# Designing a nanobody against ribosomal protein uS5

How can a binder cover a hydrophobic patch while accommodating the charges around it? This site on small ribosomal subunit protein uS5 from Borreliella burgdorferi mixes leucine and isoleucine with glutamate, lysine and arginine, beside a polar loop. Burying hydrocarbon generally pays, but taking water away from a charge has a cost.

Target sequence: MVDVHAQRKQIEKLISLNRVTKVVKGGRRFSFAAFMVVGDGEGHVGWGFGKANDASDAIKKSLTSARKNLRFVPIRKGTLPHEVIGCFKKAKVLIKPATHGTGVIAGGPVRAVMEALGVHDILSKSLGSNNSMNVVKATFKAFDLVLNAEKVAEMRGKTLKTLWG

Starting nanobody: EVQLVESGGGLVQPGGSLTLSCAASGSDFIIIRMAWYRQAPGKKRELVAGINLVDDTNYMDSVKGRFTISRDNAKNSVYLQMNSLRAEDTAVYYCTATAVNLKRISTRDYWGQGTLVTVSS

The two are predicted to dock like this:
């Protein structure tokens, strides 16, 4: 497994920064909510959310959260191993592997995730809500399905070996 | 709009030290990452060291233990302390910044003009 601390790149992408209003005694107060994607461009990618009274602190919190939430996504020849659909709330994201030279054909939030991940060739389409945070979360759900398929293949190999052993 | 001004380059003998500085200026931005790249004649530009808003650092292998990156948030500045300099460290050093534009909510990379470091006897 690749150690995150041995990474050669650090890629940070702000997906959204929103001012959030809350009503308190004496009027209105504002806070900021930041949603970030981070990655090493070599198969490790994560997202993080942060909320604070100023934008910089919200971004710091989201960055810290994203680094704690890194996961490995198998990349094969600059693309994903197979087609997958990820869903989160009303967001639904179709992701298809693509051949070398295709480039990243995706909406902005998905493109940012693929850049952080290190995928150079991919086809993606949003099939539901276009909310940027939910689209990113749906994309990560798709990554979980890719990882789960790898685990199932390993379990089937182990089960077959056990039967023969 | 972010502008980067590097300083501290120059001529130094092998084994010597230099401190590079880079100051970012502009309005309506937050810098989330600063880094130093270098490019020697005829070679690819390479990442030397980087530091982000929460002080996570990274270094290329050949400079670990010799170079130290640090930042000063109050001044929007980054520093590269270069010790035990070698001839192969000779290059133009570029400051970079990854910044969020607060008006458009976009992330962009900015580059300085470069400062020359020459390690020669």
């Amino acid at each position: 497994m690749v150690d995150v601390h041995a990474q050669r790149k650090q890629i940070e992408k702000l997906i959204s920064l929103n001012r959030v209003t809350k009503v308190v005694k004496g009027g209105r107060r504002f806070s900021f909510a930041a949603f970030m994607v981070v990655g090493d461009g070599e198969g490790h990618v994560g997202w993080g959310f942060g909320k604070a009274n100023d934008a910089s602190d919200a971004i710091k919190k989201s960055l810290t959260s994203a680094r704690k939430n890194l996961r490995f996504v198998p990349i094969r020849k600059g693309t994903l191993p197979h087609e997958v659909i990820g869903c989160f709330k009303k967001a639904k994201v179709l992701i298809k592997p693509a051949t070398h030279g295709t480039g990243v054909i995706a909406g902005g939030p998905v493109r940012a995730v693929m850049e952080a991940l290190g995928v150079h060739d991919i086809l993606s389409k949003s099939l539901g809500s276009n909310n940027s945070m939910n689209v990113v979360k749906a994309t990560f759900k798709a990554f979980d399905l890719v990882l789960n398929a790898e685990k199932v293949a390993e379990m089937r190999g182990k089960t077959l070996k056990t039967l023969w052993g | 709009e972010v502008q980067l001004v590097e300083s501290g380059g120059g001529l130094v003998q092998p084994g010597g030290s230099l401190t590079l500085s880079c100051a970012a200026s502009g309005s309506d931005f937050i810098i989330i990452r600063m880094a130093w790249y270098r490019q020697a004649p005829g070679k690819k530009r390479e990442l030397v060291a980087g530091i982000n808003l929460v002080d996570d650092t990274n270094y290329m292998d050949s400079v670990k233990g010799r170079f130290t990156i640090s930042r000063d948030n109050a001044k929007n500045s980054v520093y590269l302390q270069m010790n035990s300099l070698r001839a192969e460290d000779t290059a133009v050093y570029y400051c970079t910044a990854t910044a969020v534009n607060l008006k458009r909510i976009s992330t962009r990379d900015y580059w300085g003009q470069g400062t020359l470091v020459t390690v020669s006897s």

All structures and binding effects described here are computed predictions, not measurements. Numbering runs sequentially along each chain, without an antibody scheme. Mutations are always in the binder, and each mutant is made from and compared with the incumbent, the best design so far.

## Mutant 1

Q: Binder V54 rests on target K60 and L63, D56 forms a salt bridge with target R67, and V100 touches target L14. Does V54D+D56E+V100L help or harm binding?

A: It harms predicted binding greatly, and the starting design stays. No reliable pose emerges, so contacts cannot explain the loss. A carboxylate beside target L63 may be costly, but no mutation is isolated.

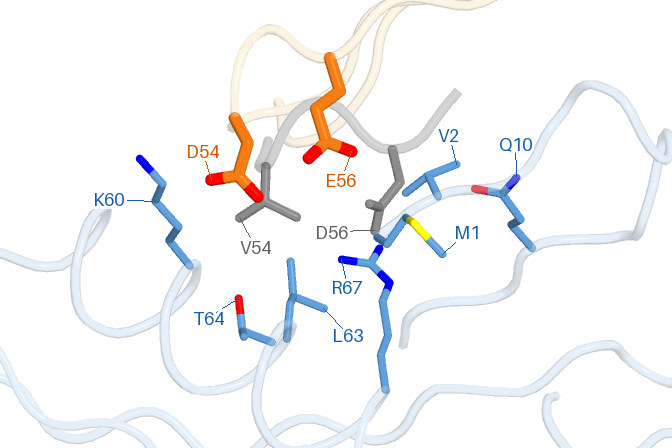
V54D+D56E near target K60, L63 and R67, with old side chains gray, new ones orange and target residues blue. In every panel, a dashed line is a polar contact in that particular model; the text counts only contacts that most of the models share.

## Mutant 2

Q: Binder V54, in CDR2, touches target K60 and L63, while I105, in CDR3, touches target S16 and L17. Could you say whether V54A+I105Q is favourable?

A: Yes, it is predicted to be favourable, and it becomes the incumbent. A54 keeps contact with target L63, and Q105 hydrogen-bonds to the backbone of target L17. Less bulk against the helix, the new bond, or both could account for the gain.

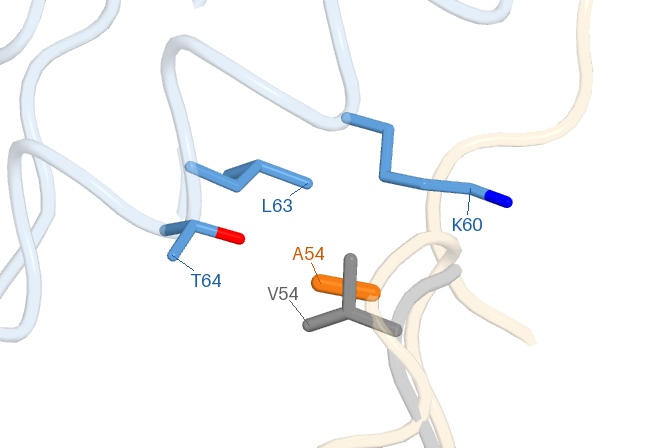
V54A beside target K60, L63 and T64.

## Mutant 3

Q: Binder D56, in CDR2, pairs its charge with target R67. Does D56F bring stronger binding than the incumbent's?

A: Yes, slightly stronger binding is predicted, and D56F is carried forward. The ring lies against target T64 and R67. An exposed salt bridge is often worth little, so covering the hydrocarbon parts of these residues may repay its loss.

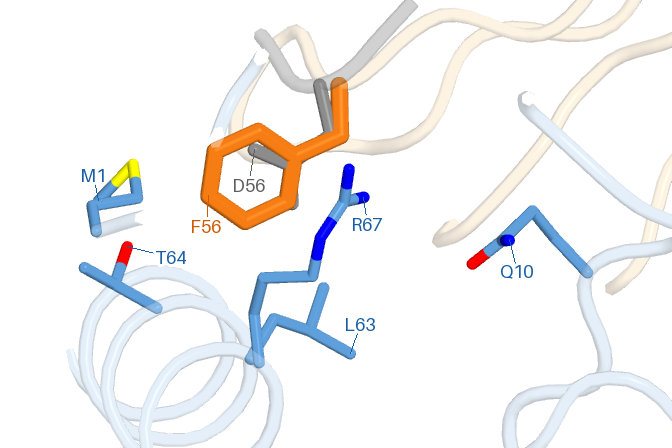
D56F beside target L63, T64 and R67.

## Mutant 4

Q: Binder Q105 touches target L17 and hydrogen-bonds to its backbone. Is Q105L deleterious?

A: No, it is neutral in the prediction, and Q105 stays. Leucine gives up the bond but still touches target L17, which suggests that the bond is dispensable or is offset by new ones elsewhere.

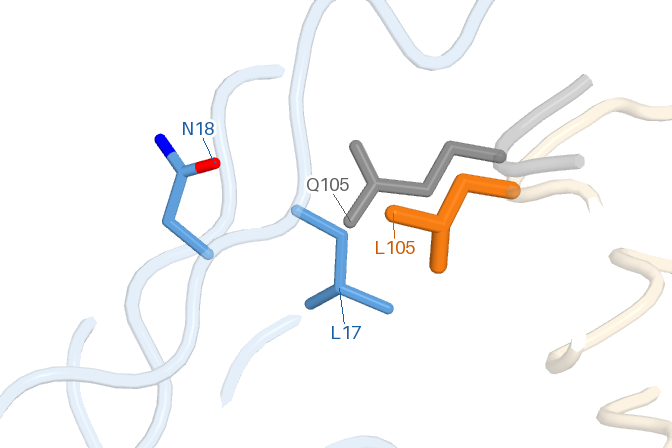
Q105L beside target L17 and N18.

## Mutant 5

Q: Binder R33 bonds to target E12 and the Q10 backbone, A54 grazes the target helix, and N58 bonds to the backbone of target R8. Could R33Q+A54D+N58Y give a tighter hold?

A: No, the modelled hold is looser, and the incumbent stays. D54 gains a salt bridge to target R67, but Q33 loses the one to target E12. Y58 lies along target Q7 to K9 without the old backbone bond. The losses may outweigh the gains, though blame cannot be apportioned.

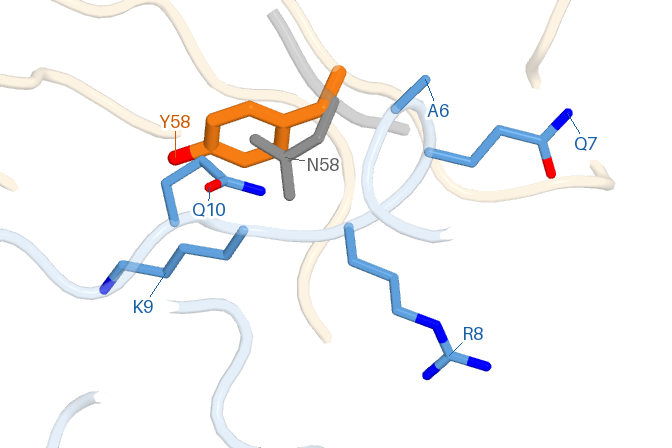
N58Y beside target residues A6 to Q10.

## Mutant 6

Q: Binder R33, in CDR1, forms a salt bridge with target E12 and bonds to the backbone of target Q10. Does R33E help or harm?

A: It harms predicted binding and is dropped. E33 still hydrogen-bonds to target Q10, but it places a negative charge beside target E12. Repulsion is the likely cause.

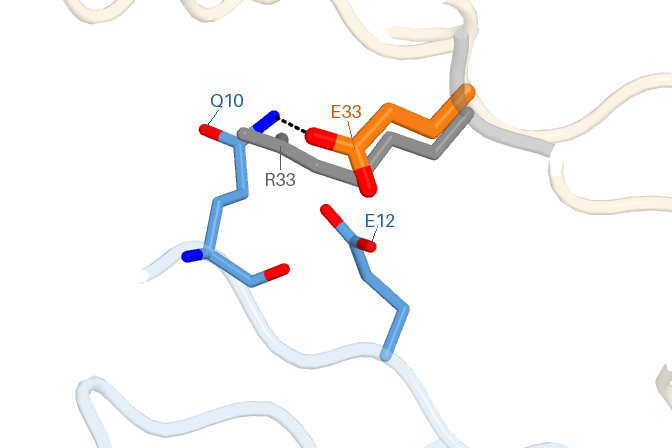
R33E beside target Q10 and E12.

## Mutant 7

Q: Binder T57, in CDR2, has no lasting contact with the target. Would T57L be a favourable change?

A: It is predicted to be neither favourable nor harmful, so T57 stays. L57 bonds to target Q10 through its own backbone, so the larger side chain probably adds little.

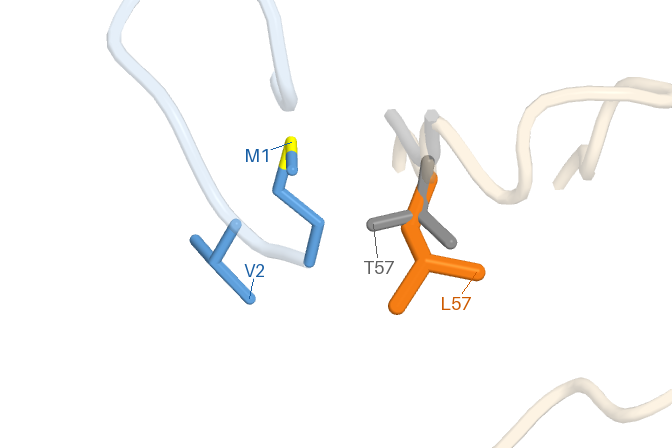
T57L with target M1 and V2.

## Mutant 8

Q: Binder A54 only brushes target K60, L63 and T64. Does A54V strengthen binding?

A: No, computed binding matches the incumbent's, and A54 stays. Valine reaches target K60, while binder I32 and L53 lose contact with target I59. One helix contact seems to be traded for others.

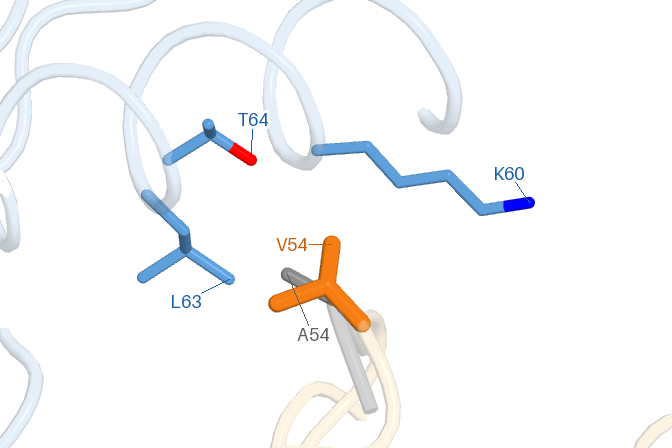
A54V beside target K60, L63 and T64.

## Mutant 9

Q: Binder N52 hydrogen-bonds to target E12, F56 covers target T64 and R67, and Q105 bonds to the backbone of target L17. Is N52K+F56Q+Q105L deleterious?

A: Yes, it is predicted to be severely deleterious and is discarded. The binder cannot be placed with confidence, leaving no contacts to interpret. Since Q105L alone is neutral, suspicion falls on the CDR2 mutations.

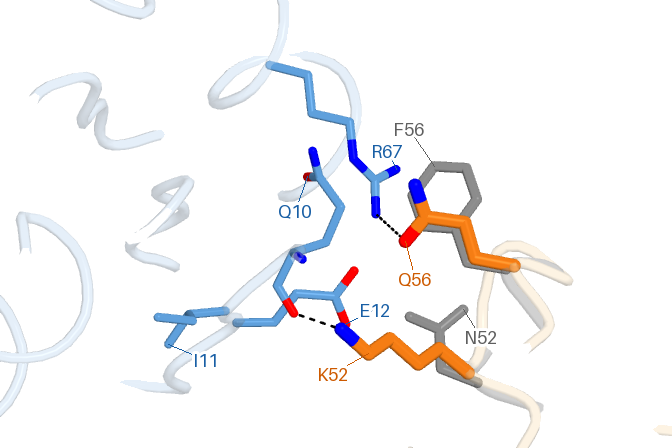
F56Q+N52K near target Q10, E12 and R67, with the old binder laid onto the new pose.

## Mutant 10

Q: Binder N52 again starts out bonded to target E12, with F56 against target T64 and R67. Could N52K+F56M tighten the hold?

A: No, a far looser hold is predicted, and the incumbent stays. Again no trustworthy pose appears. N52K is shared with mutant 9: lysine might be expected to attract target E12, but may be too long for the space that asparagine fills. Both mutants also alter position 56, so this remains an inference.

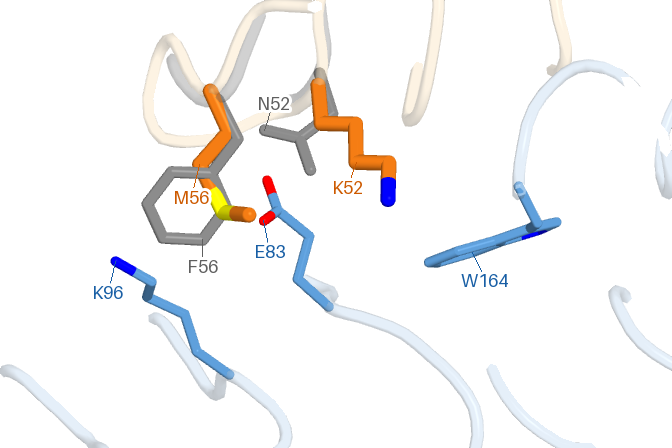
F56M+N52K with target E83, K96 and W164, the old binder laid onto the new pose.

## Mutant 11

Q: Binder R33 engages the charge of target E12 and the backbone of target Q10. Put plainly, does R33Y help or harm?

A: Neither, really, in the prediction, so R33 stays. Tyrosine loses the salt bridge but keeps the backbone bond and leans on target K9 and Q10. Packing against the loop can apparently stand in for the charge pair.

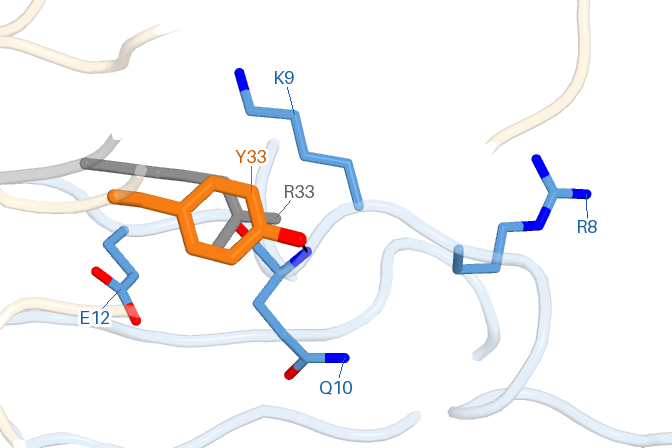
R33Y beside target R8, K9, Q10 and E12.

## Mutant 12

Q: Binder F56 lies on target T64 and R67, while S106, in CDR3, has no steady partner. Is F56Y+S106A favourable?

A: It is computed to be neutral and is not kept. Y56 still touches target R67, and A106 remains unengaged. The added hydroxyl seems to offer no net benefit.

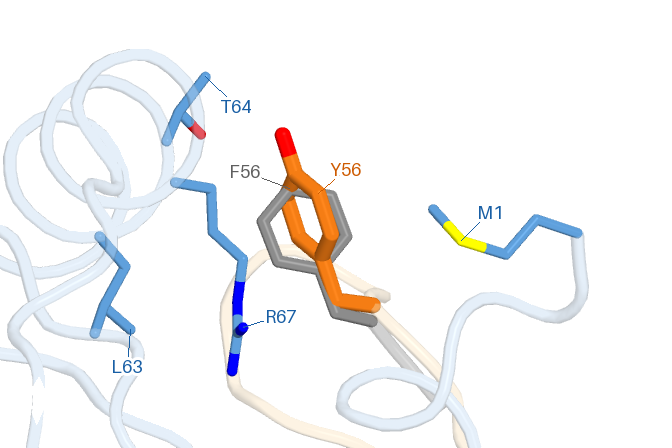
F56Y beside target L63, T64 and R67.

## Mutant 13

Q: The ring of binder F56 spans target T64 and R67. Does F56T bring about stronger binding?

A: No, predicted binding is about level, and F56 stays. The much smaller threonine also rests against target R67, suggesting that an uncharged contact here need not be aromatic.

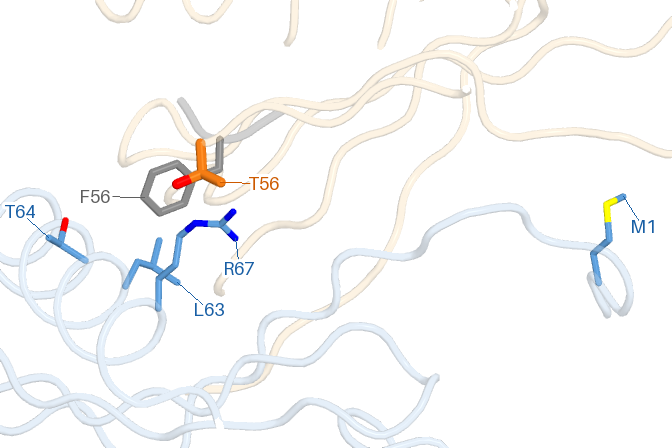
F56T beside target L63, T64 and R67.

## Mutant 14

Q: Binder R33 bonds to target Q10 and E12, F56 touches target T64 and R67, and T98, in CDR3, grazes target E12. Is R33K+F56M+T98H deleterious?

A: No, it is predicted to be advantageous and becomes the incumbent. K33 preserves the salt bridge and backbone bond. M56 touches target R67 and bonds through its own backbone to target Q10, while H98 scarcely reaches target E12. Binder I32 gains target L14, and binder N52 and A54 settle on target L63, although Q105 loses its grip on target L17. Better seating on the hydrophobic patch is plausible, but no single mutation can take the credit.

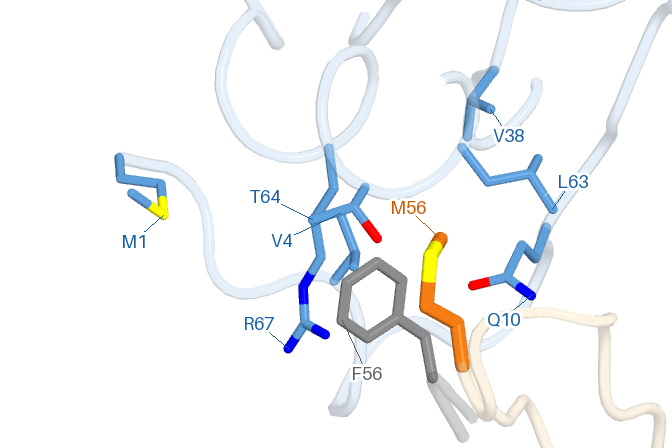
F56M among target Q10, V38, L63 and R67.

## Mutant 15

Q: Binder A54 now rests on target L63, and Q105 only brushes target L17. Could A54V+Q105I give a tighter hold?

A: No, the modelled hold is far looser, and the incumbent stays. Both residues regain their starting contacts, but the pose shifts: I32 leaves target L14, K33 loses its bond to target Q10, and binder R71 nears the like charge of target K60. A54V alone is neutral in mutant 8, so the cost may come from I105, the pairing, or less room for valine in this incumbent.

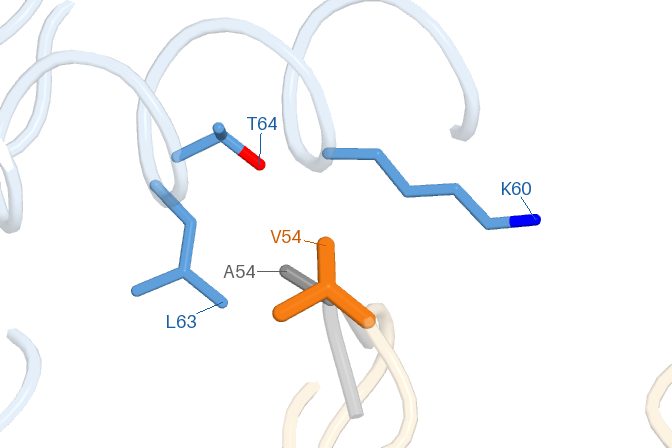
A54V beside target K60, L63 and T64.

## Mutant 16

Q: Binder T57 skims target H5, Q7 and Q10, and Q105 hardly meets target L17. Does T57I+Q105R help or harm?

A: Neither, by the prediction, and it is not kept. R105 bonds to the backbone of target L17, I57 remains peripheral, and binder I32 trades target L14 for E12. As in mutant 4, the L17 bond seems not to be decisive.

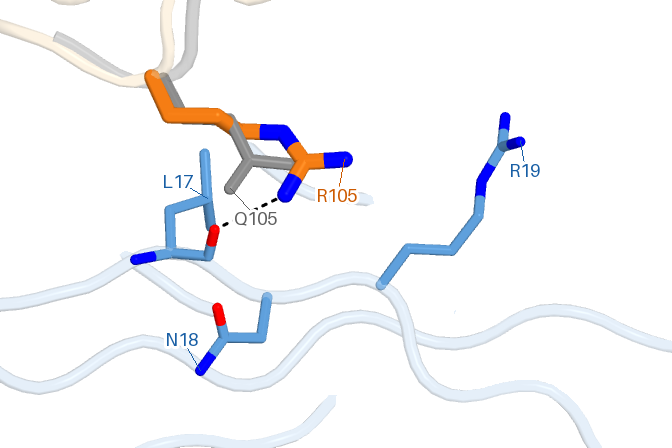
Q105R beside target L17, N18 and R19.

## Mutant 17

Q: Binder K33 and N52 both bond to target E12, also reaching target Q10 and L63 respectively, while Y59 grazes target Q7 and R8. Would you call K33S+N52S+Y59E favourable?

A: No, it is predicted to be highly unfavourable and is dropped. S52 still bonds to target E12, but S33 hardly reaches it. The pose shifts, taking binder I30 off target S56 and I59, and I32 off target L14. Shortening the central side chains may remove an anchor, though Y59E could contribute.

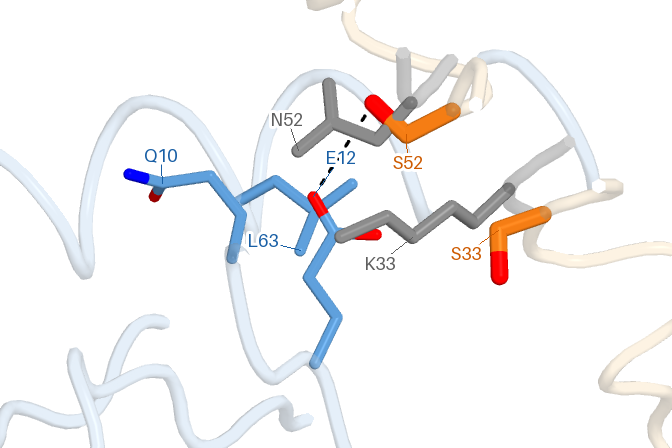
N52S+K33S beside target Q10, E12 and L63.

## Mutant 18

Q: Binder M56 contacts target Q10 and R67, T57 skims target H5, Q7 and Q10, and L102, in CDR3, brushes target L17 and A55. Does M56W+T57S+L102V strengthen binding?

A: No, computed binding matches the incumbent's, and nothing is carried forward. W56 adds hydrogen bonding to target Q10 and reaches target V38 and L70, V102 meets target L17, and S57 stays marginal. Binder I32 leaves target L14 and N58 loses its bond to target R8, which may cancel the gains.

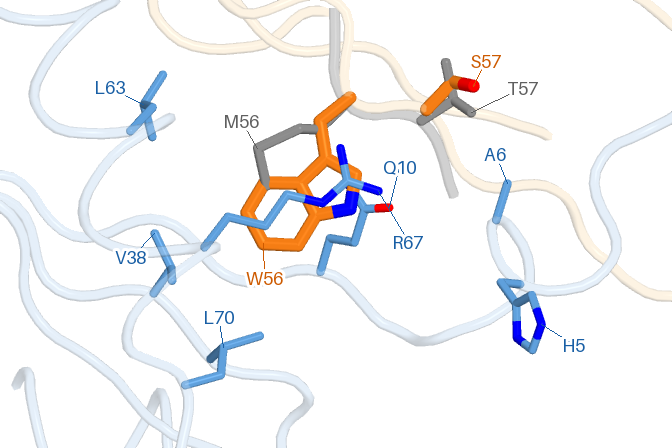
M56W+T57S among target Q10, V38, R67 and L70.

## What this target wants

The best design is mutant 14, which carries R33K+V54A+D56M+T98H+I105Q relative to the start. It is predicted to bind far better than the starting nanobody, with a confidently modelled interface.

Final sequence: EVQLVESGGGLVQPGGSLTLSCAASGSDFIIIKMAWYRQAPGKKRELVAGINLADMTNYMDSVKGRFTISRDNAKNSVYLQMNSLRAEDTAVYYCTAHAVNLKRQSTRDYWGQGTLVTVSS

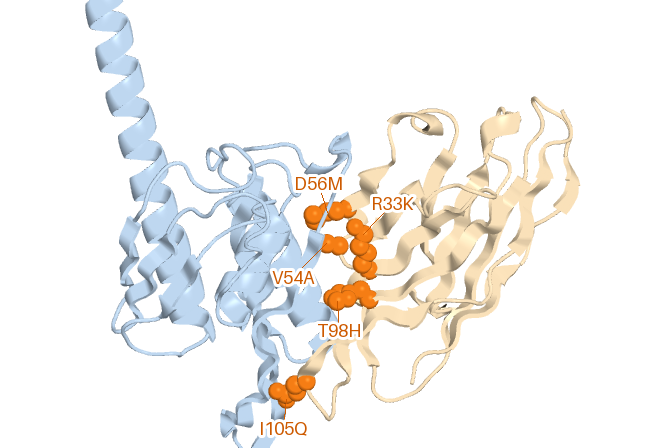
The whole final complex, with the target pale blue, the binder pale orange and side chains that differ from the start as orange spheres.

The predictions favour a polar centre on target E12, with lysine or arginine at binder position 33 and asparagine at 52. Tyrosine is tolerated at 33, where it keeps the bond to the target Q10 backbone. Nearby, binder N58 bonds to the backbone of target R8, and framework D61 pairs with its charge.

Around that centre, they favour hydrophobic cover. Binder I30 and L53 lie on target S56 and I59, a small alanine at 54 meets target L63, and binder I32, V100 and T107 gather on target L14, though most of these positions are never varied. Position 56 suits an uncharged side chain against target R67, with methionine in the best design and no evident reward for extra size. Position 57 is permissive, and 105 accepts glutamine, leucine or arginine.

The predictions argue against glutamate at 33. On the weaker evidence of combined mutations, they also disfavour lysine at 52, aspartate at 54, serines at both 33 and 52, and restoring V54 and I105 together. A new contact is best judged by what the rest of the interface gives up to make it.